Engineer: The target is ribonuclease VapC, from bacteria, and the binder is a nanobody.
Target sequence: MILVDTSVWIDHFRHSEPLLAEALVRQEVVMHPMVIGELATGNLRDRAQTLSDLRSLPPASEASFGEGLHFLESRKLHGKGLGWIDIQLLASAVLGSFRLWSSDKRLRDAAKALDVAFEPKRTS
Starting binder sequence: QVQLQESGGGLVQAGGSLRLSCAASGNDISTWWVGWYRQAPGKEREFVAGILGSVTNYADSVKGRFTISRDNAKNTVYLQMNSLKPEDTAVYYCAALEQGRMAPYWGQGTQVTVSS

Predicted structure:
């Protein structure tokens, strides 16, 4: 199961992301409510339908605020340019054994260090 | 509403070739992601190949043997299947995902049977 960050969703809405399309058709995508919230602050084409579709995706595991702070401290994730939503997504990926997909370098690097990164298939 | 119709399936001997077609009606799918999937008896549906614009992607089991292509003038996507093996025997489905959507349209499937 793949937890998809806001950055990848935005790319998909602009010009379709082939690997995300593939994962969606396979029903391999989970959705975090923080990602829905972040997308909802922007301009969404067909807003009502898009939000309904996002909410219909399988839900990701959620860390509480306190669990998120504990995760941040125990994994020493402070001082790496990660925002609070980034911490929530990393915690979710660890808790739910998801692969976290992001186009943001800092979040990708943290996900790799935690062994939860989604790595798109490389050309040989 | 978009409807997808697969065709070109049939019985073929191992080492042979088939070309599948996925014809779309009801809307132009030239900018959509289109994929081929297959399901053998008792197995889950698995990805075969996908195309978006000129970008293609293949399952490892079919790389070098299968080629996905599109003819936007005919609103049709093709799967050229070469060097067919008995393990390629399955019902082949076409799926199309409109840009920015999360639920695909599916065809009804076409049977491919590869005998030894």
């Amino acid at each position: 199961m793949i937890l998809v960050d806001t950055s990848v969703w935005i790319d998909h809405f602009r010009h379709s992301e082939p690997l995300l399309a593939e994962a969606l058709v396979r029903q391999e995508v989970v959705m975090h409510p923080m990602v829905i919230g972040e997308l909802a602050t922007g301009n969404l084409r067909d807003r009502a339908q898009t939000l309904s579709d996002l909410r219909s995706l399988p839900p990701a595991s959620e860390a509480s605020f306190g669990e998120g702070l504990h995760f941040l401290e125990s994994r020493k994730l402070h001082g790496k340019g990660l925002g609070w939503i980034d911490i929530q997504l990393l915690a979710s990926a660890v808790l739910g054994s998801f692969r976290l997909w992001s186009s943001d370098k800092r979040l990708r690097d943290a996900a790799k260090a935690l062994d939860v990164a989604f790595e798109p298939k490389r050309t040989s | 509403q978009v409807q997808l119709q697969e065709s070109g399936g049939g019985l073929v001997q191992a080492g042979g070739s088939l070309r599948l077609s996925c014809a779309a009606s009801g809307n132009d799918i030239s900018t959509w992601w289109v994929g081929w999937y297959r399901q053998a008896p008792g197995k889950e549906r698995e990805f075969v190949a996908g195309i978006l614009g000129s970008v293609t992607n293949y399952a490892d089991s079919v790389k070098g043997r299968f080629t996905i292509s599109r003819d936007n003038a005919k609103n049709t996507v093709y799967l050229q299947m070469n060097s067919l093996k008995p393990e390629d025997t399955a019902v082949y489905y076409c799926a199309a995902l409109e840009q920015g959507r999360m639920a695909p349209y599916w065809g009804q499937g076409t049977q491919v049977t590869v005998s030894s």
Every structure and every binding effect discussed here is a computed estimate, and only experiments could confirm it.

Engineer: Start with A103P, in CDR3, numbering straight along the chain. What does A103 do at the interface, and what happens with proline there?

Analyst: A103 makes no steady contact with the target; it sits between M102 and P104, which both do. The A103P mutant scores below the starting design, so alanine stays. The model finds no placement for P103 that it trusts, so there are no new contacts to read. Proline restricts the backbone, and a plausible inference is that the loop can no longer present its neighbours as well.

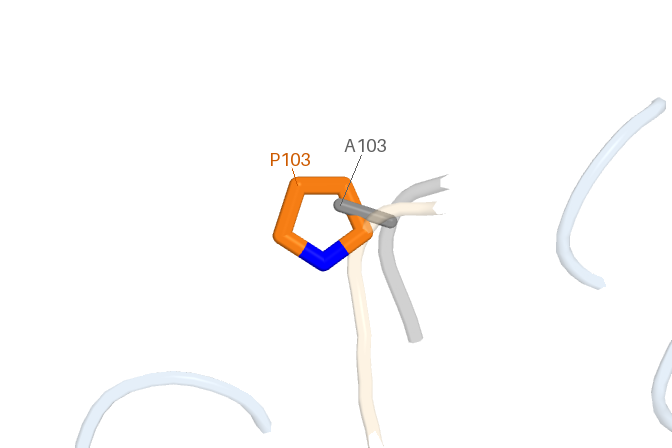
Close-up of A103P, with the old side chain in gray and the new one in orange; target residues would be blue, but none is close enough to be drawn. Here and below, any dashes link polar atoms that lie close in one sampled model; only those that persist from model to model count as bonds in the text.

Engineer: Next is G100R, also in CDR3. Glycine has no side chain, so what is there to lose?

Analyst: Little: G100 only brushes the target's H12, F13 and S16. The mutant comes out ahead in the prediction, and G100R becomes part of the current lead. R100 now lies against the target's F13 and R45. The second is an awkward neighbour, since both carry positive charge, but the long side chain probably gains more from the added surface contact than it loses to repulsion. Elsewhere, the binder's L97 also reaches the target's L24 and V25, and a backbone hydrogen bond to the target's H12 passes from R101 to Q99.

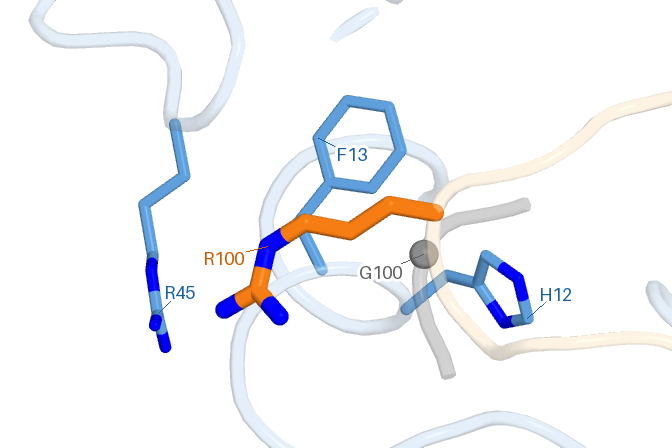
Close-up of G100R, with the target's H12, F13 and R45.

Engineer: Now L97Q. What does the leucine touch in the current lead?

Analyst: L97, in CDR3, rests on the target's A21, L24 and V25, a nonpolar patch on a helix. Glutamine is of similar length but polar. The L97Q mutant scores far below the current lead, and leucine is kept. No reliable pose emerges for Q97. The likely reason is that a polar amide is a poor partner for a greasy patch.

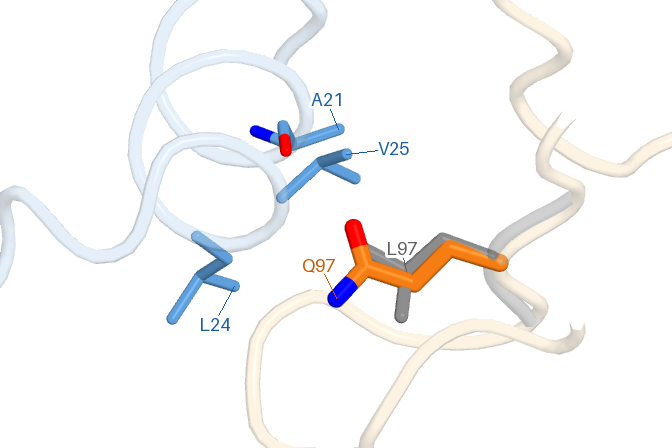
Close-up of L97Q, the mutant laid onto the earlier design's pose, with the target's A21, L24 and V25.

Engineer: V55L, in CDR2, keeps the side chain nonpolar and makes it slightly larger. What does V55 do?

Analyst: It touches the target's S124, near the end of the chain. The mutation is predicted to destabilize the complex strongly, so V55 stays. The model can't place L55 with confidence. Since both residues are nonpolar, size is the more natural suspect: the extra bulk may not fit, though the contacts don't prove it.

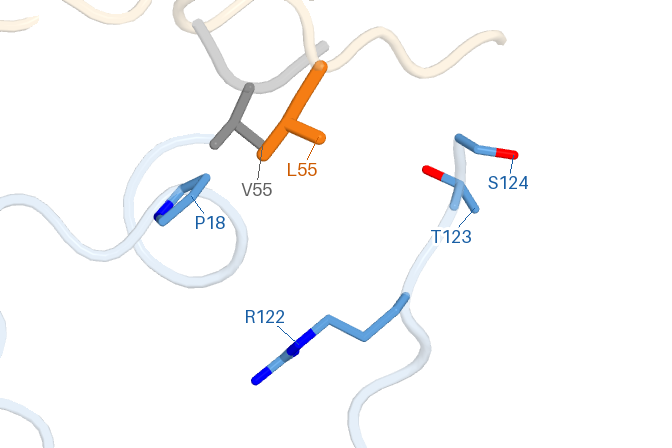
Close-up of V55L, with the target's P18, R122, T123 and S124.

Engineer: One position back in CDR2, S54D swaps a small polar residue for an acidic one. Does S54 meet the target?

Analyst: Not steadily. Even so, the mutant scores above the current lead, and S54D joins G100R in it. D54 makes no steady contact either, and no other contact changes. The interface therefore doesn't explain the gain, and the cause is best left open.

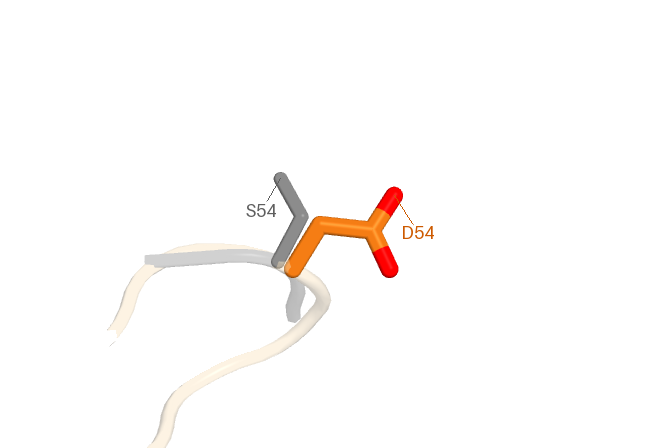
Close-up of S54D, with no target residue close enough to be drawn.

Engineer: The lead now carries G100R and S54D. How does A103P behave on this background?

Analyst: A103 still has no steady contact of its own. This time predicted binding is greatly reduced, a larger drop than on the starting design, and alanine remains. P103 again has no trustworthy placement. The stiffer backbone is still the simplest explanation, but nothing in the contacts says why the penalty grows.

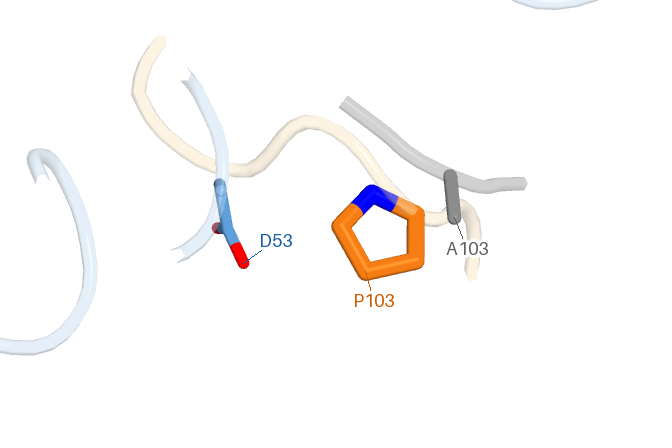
Close-up of A103P on the newer lead, with the target's D53.

Engineer: And L97Q on the same background?

Analyst: L97 still covers the target's A21, L24 and V25. The mutant falls far behind the current lead again, so L97 is retained. As before, Q97 can't be positioned reliably. The repeat suggests that the polar mismatch doesn't depend on whether S54 or D54 is present.

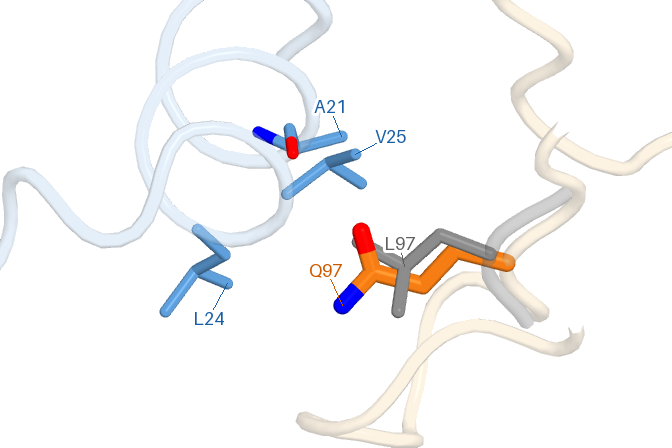
Close-up of L97Q on the newer lead, with the target's A21, L24 and V25.

Engineer: P104A trims a proline in CDR3. What does P104 contact?

Analyst: It packs against the target's V25. The P104A mutant scores far below the current lead, and proline stays. Here the model does give a pose, and A104 still touches V25. The losses are elsewhere: the binder's N57 drops its hydrogen bond to the target's E22, and R101 no longer packs on the target's Q49 and D53. Alanine is smaller and less rigid than proline, so the loop may be less well held, which would fit losses at a distance.

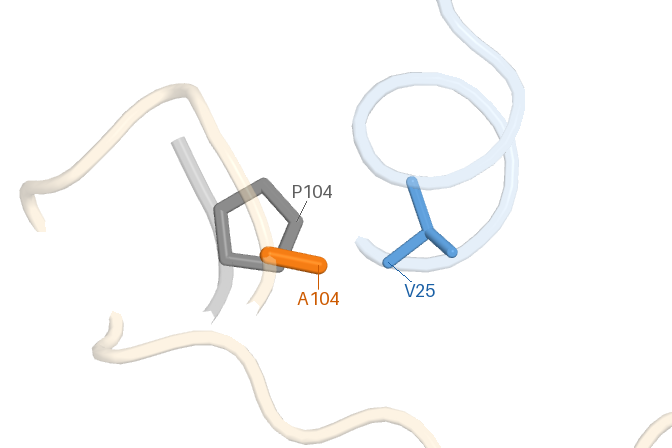
Close-up of P104A, with the target's V25.

Engineer: L97M keeps position 97 nonpolar. Does that satisfy the patch?

Analyst: The leucine it replaces packs on the target's A21, L24 and V25, and methionine is also nonpolar, only longer and more flexible. Yet the mutation is predicted to destabilize the complex by a wide margin, and L97 stays in the lead. M97 gets no dependable pose. With glutamine also failing here, nonpolar character looks insufficient by itself; the shape of leucine probably matters too.

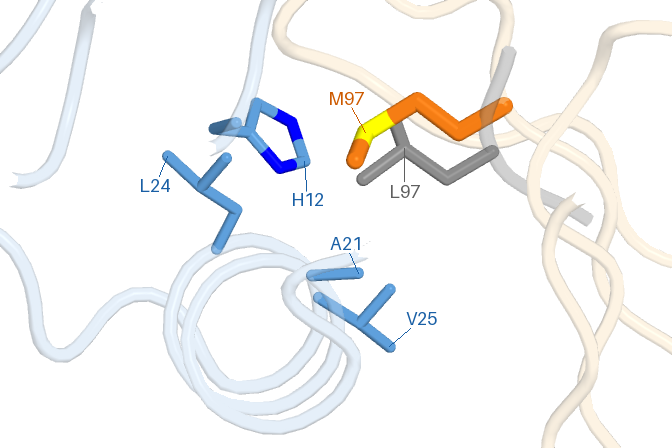
Close-up of L97M, with the target's H12, A21, L24 and V25.

Engineer: M102V shortens another CDR3 side chain. What surrounds M102?

Analyst: A largely nonpolar pocket: the target's W9, F13, L24, L54 and L57, with D53 beside them. The mutant comes out behind in the prediction, so methionine is kept. V102 holds on to all of those residues except L24. The binder's Y37 gains hydrogen bonds to the backbone of the target's V25 and R26, and R100 reaches S16, but W33 loses P18, F47 loses E22 and L52 loses S16. Valine is probably too short to fill the space that methionine occupies.

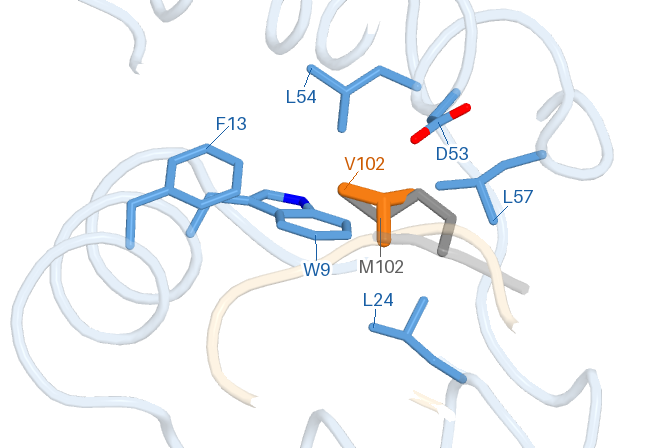
Close-up of M102V, with the target's W9, F13, L24, D53, L54 and L57.

Engineer: Then M102W goes the other way, to a large aromatic. Does the pocket have room?

Analyst: M102 starts from the same six target contacts: W9, F13, L24, D53, L54 and L57. The M102W mutant scores far below the current lead, and M102 remains. The prediction settles on no believable position for W102. Tryptophan is nonpolar enough for these neighbours, so its bulk and rigidity are the likelier problem.

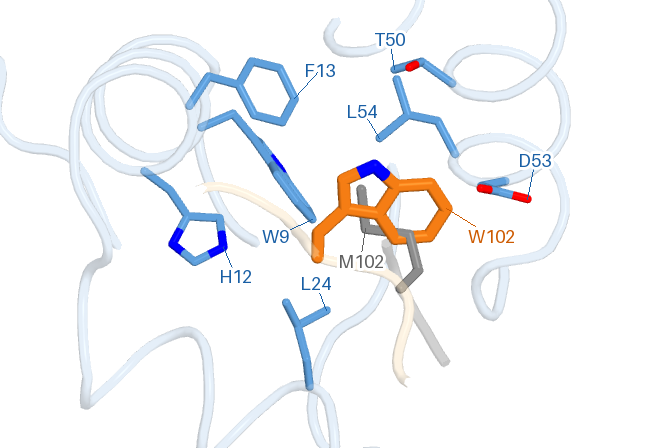
Close-up of M102W, with the target's W9, H12, F13, L24, T50, D53 and L54.

Engineer: R101T removes a charge from CDR3. What is R101 doing?

Analyst: It forms a salt bridge with the target's D53 and packs on D53 and Q49. Predicted binding is sharply reduced in the mutant, so arginine stays. There is no firm pose for T101. Threonine is short and uncharged, so it can't replace the salt bridge, and losing that pairing is the probable cause.

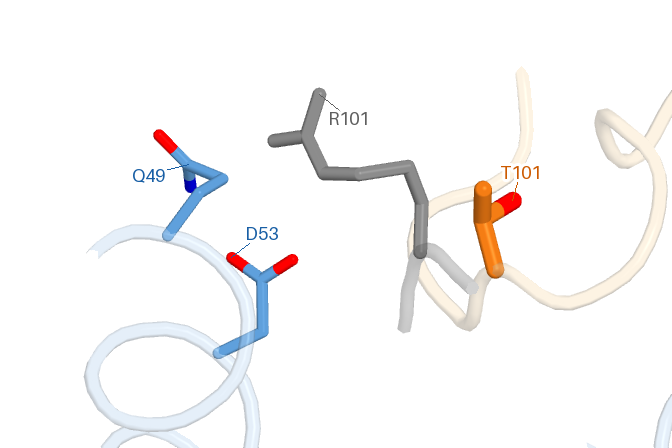
Close-up of R101T, with the target's Q49 and D53.

Engineer: Back to position 102 with M102I, closer in size to methionine. What changes?

Analyst: Methionine's contacts are the target's W9, F13, L24, D53, L54 and L57. The isoleucine mutant scores below the current lead, and M102 keeps its place. I102 retains every one of those contacts but L24, the same gap valine leaves. There are gains: R100's side chain bonds to the backbone of the target's R14, and R101 adds hydrogen bonds to H12, through its backbone, and to T50. Against them, Q99 loses both of its hydrogen bonds to H12, and L52 leaves S16. A branched side chain probably can't extend as methionine does.

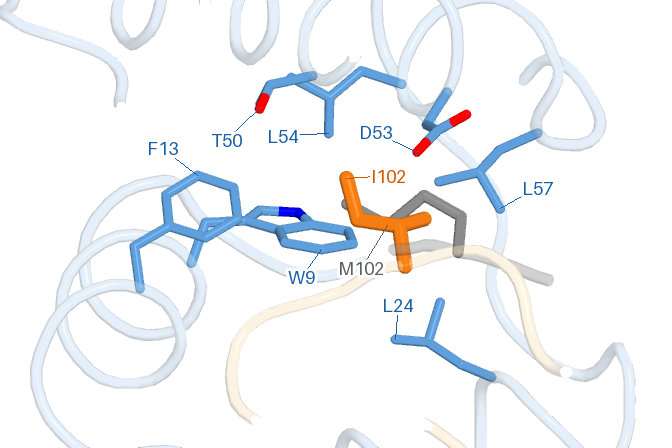
Close-up of M102I, with the target's W9, F13, L24, T50, D53, L54 and L57.

Engineer: T56R puts a long, positively charged side chain in CDR2. Does T56 touch anything?

Analyst: Nothing steadily. Predicted binding is essentially unchanged, and the current lead stays without the mutation. R56 finds no steady contact of its own, while the neighbouring N57 loses its hydrogen bond to the target's E22. A side chain that doesn't engage the target would be expected to matter little.

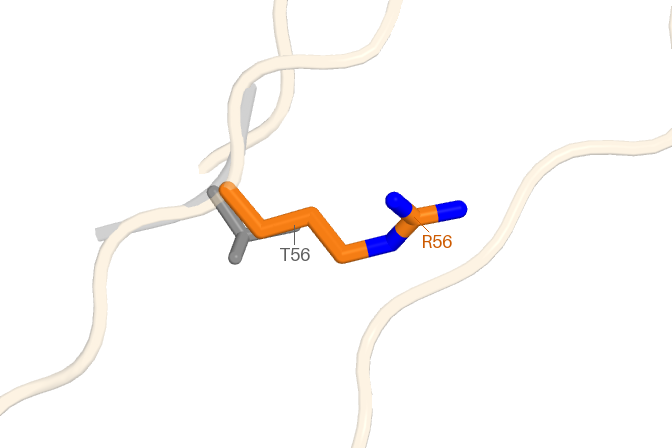
Close-up of T56R, with no target residue close enough to be drawn.

Engineer: What about R101L, which keeps more length than threonine but gives up the charge?

Analyst: The arginine pairs with the target's D53 in a salt bridge and packs on D53 and Q49. The leucine mutant falls far below the current lead, so R101 is kept. L101 has no pose worth reading. Taken with threonine's result, this suggests that a nonpolar side chain of fair size doesn't compensate for the missing positive charge opposite D53.

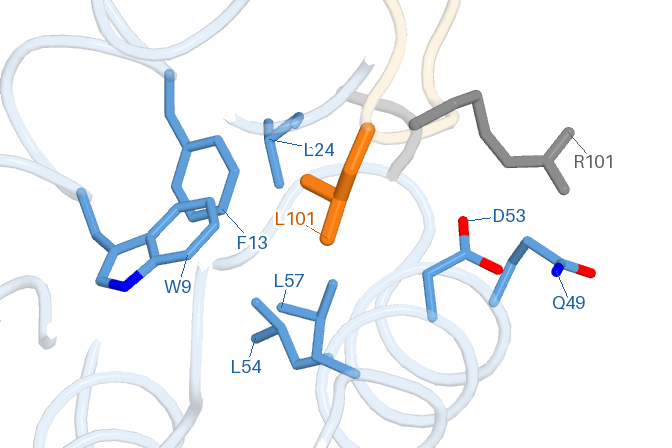
Close-up of R101L, with the target's W9, F13, L24, Q49, D53, L54 and L57.

Engineer: Q99D is next, from an amide to an acid in CDR3. What does Q99 hold?

Analyst: A dense set of polar contacts. Its backbone hydrogen-bonds to the target's H12; its side chain bonds to the backbone of H12 and F13 and to S16, and also packs on S16. The mutation is predicted to destabilize the complex severely, and glutamine stays. D99 can't be placed with any certainty. Aspartate is shorter, negatively charged and lacks the amide, so it probably can't support the same network.

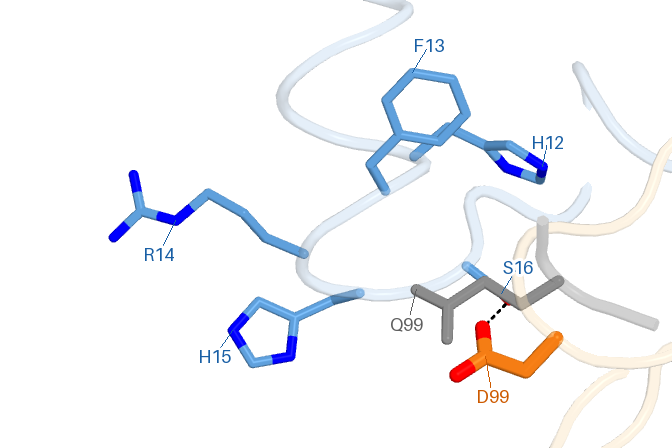
Close-up of Q99D, with the target's H12, F13, R14, H15 and S16.

Engineer: N57K, in CDR2, trades a hydrogen-bonding residue for a longer, charged one. What is at stake?

Analyst: N57's hydrogen bond to the target's E22. The mutant scores above the current lead, and N57K is carried forward with G100R and S54D. That hydrogen bond is gone, but K57 now packs on the target's P18 and L19, and the backbone of the binder's R45 bonds to the target's R26. W33 gives up V25 in exchange. The nonpolar stretch of lysine's long side chain probably suits P18 and L19 better than short, polar asparagine does.

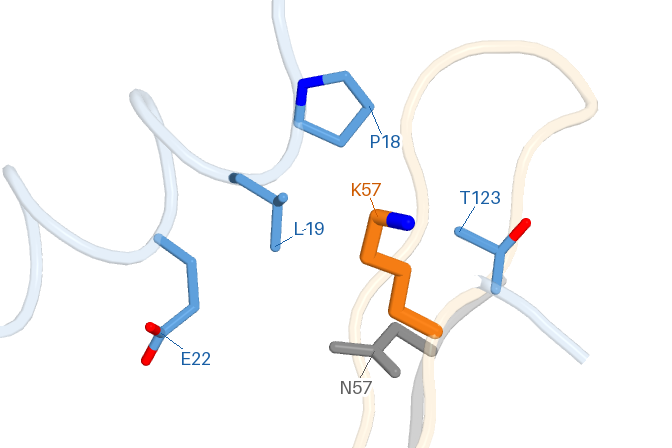
Close-up of N57K, with the target's P18, L19, E22 and T123.

Engineer: With K57 in place, does M102V look any different?

Analyst: M102 still touches the target's W9, F13, L24, D53, L54 and L57. The mutant now scores far below the current lead, a wider gap than before, so methionine stays. V102 again misses only L24. R101 gains a backbone hydrogen bond to H12 and a salt bridge with D46, and R100 reaches S16, but W33 loses P18, L52 loses S16 and the binder's R45 loses its bond to R26. The short side chain remains the likely fault; why the drop is larger isn't clear.

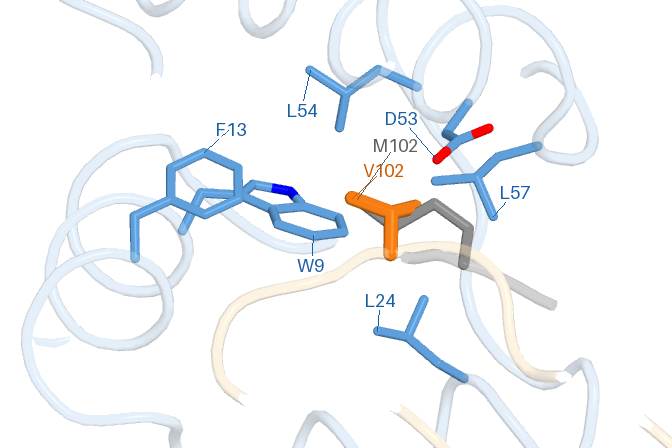
Close-up of M102V on the newer lead, with the target's W9, F13, L24, D53, L54 and L57.

Engineer: T31N, in CDR1, swaps one small polar residue for another. Is T31 near the target?

Analyst: It has no steady contact. The mutant scores level with the current lead, which stays as it is. N31 makes no steady contact either. The binder's Y37 no longer packs on the target's R26, and R45 loses its backbone hydrogen bond there, yet the prediction barely registers it. A polar swap away from the interface would be expected to have little effect.

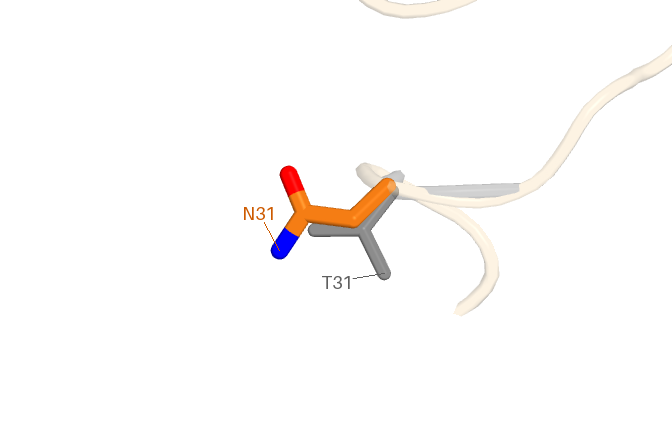
Close-up of T31N, with no target residue close enough to be drawn.

Engineer: So which design stands at the end?

Analyst: The one with G100R, S54D and N57K. It is predicted to bind far better than the starting design, though its modelled interface is only moderately confident.
Final binder sequence: QVQLQESGGGLVQAGGSLRLSCAASGNDISTWWVGWYRQAPGKEREFVAGILGDVTKYADSVKGRFTISRDNAKNTVYLQMNSLKPEDTAVYYCAALEQRRMAPYWGQGTQVTVSS

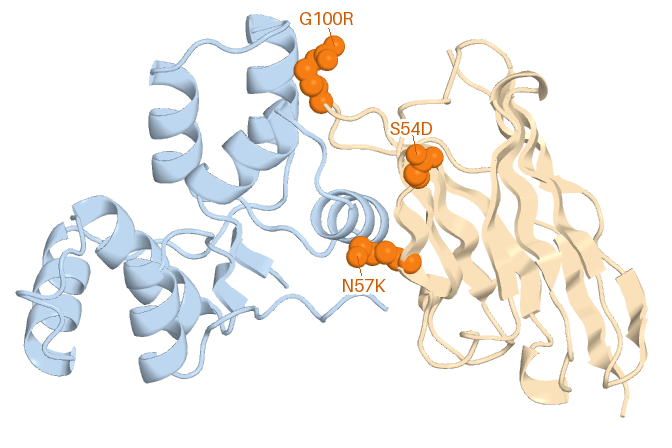
The whole final complex, target pale blue and binder pale orange, with the side chains that differ from the start shown as orange spheres.

Engineer: What does this target want from a binder?

Analyst: The predictions favor a CDR3 that keeps its main contacts intact. Position 97 wants leucine against A21, L24 and V25; polar glutamine and flexible methionine both fail. Position 102 wants a long, slim nonpolar side chain among W9, F13, L24, L54 and L57: valine and isoleucine fall short, and tryptophan fares worse still. Position 101 wants positive charge facing D53, which neither threonine nor leucine supplies. Position 99 favors glutamine over aspartate for its bonds to H12, F13 and S16.

At the edges, long side chains that add surface contact are favored: arginine at 100 over F13, despite the nearby positive charge of the target's R45, and lysine at 57 over P18 and L19. Aspartate at 54 also helps, for no visible reason.

What to avoid is disturbing the loops: proline at 103, alanine at 104 and leucine at 55 all score lower, even where the original residue touches little. Mutations at 31 and 56, which make no steady contact, change almost nothing. W33, Y37, F47, L52 and W106 also line the modelled interface, but no mutation tests them, so their importance remains an assumption.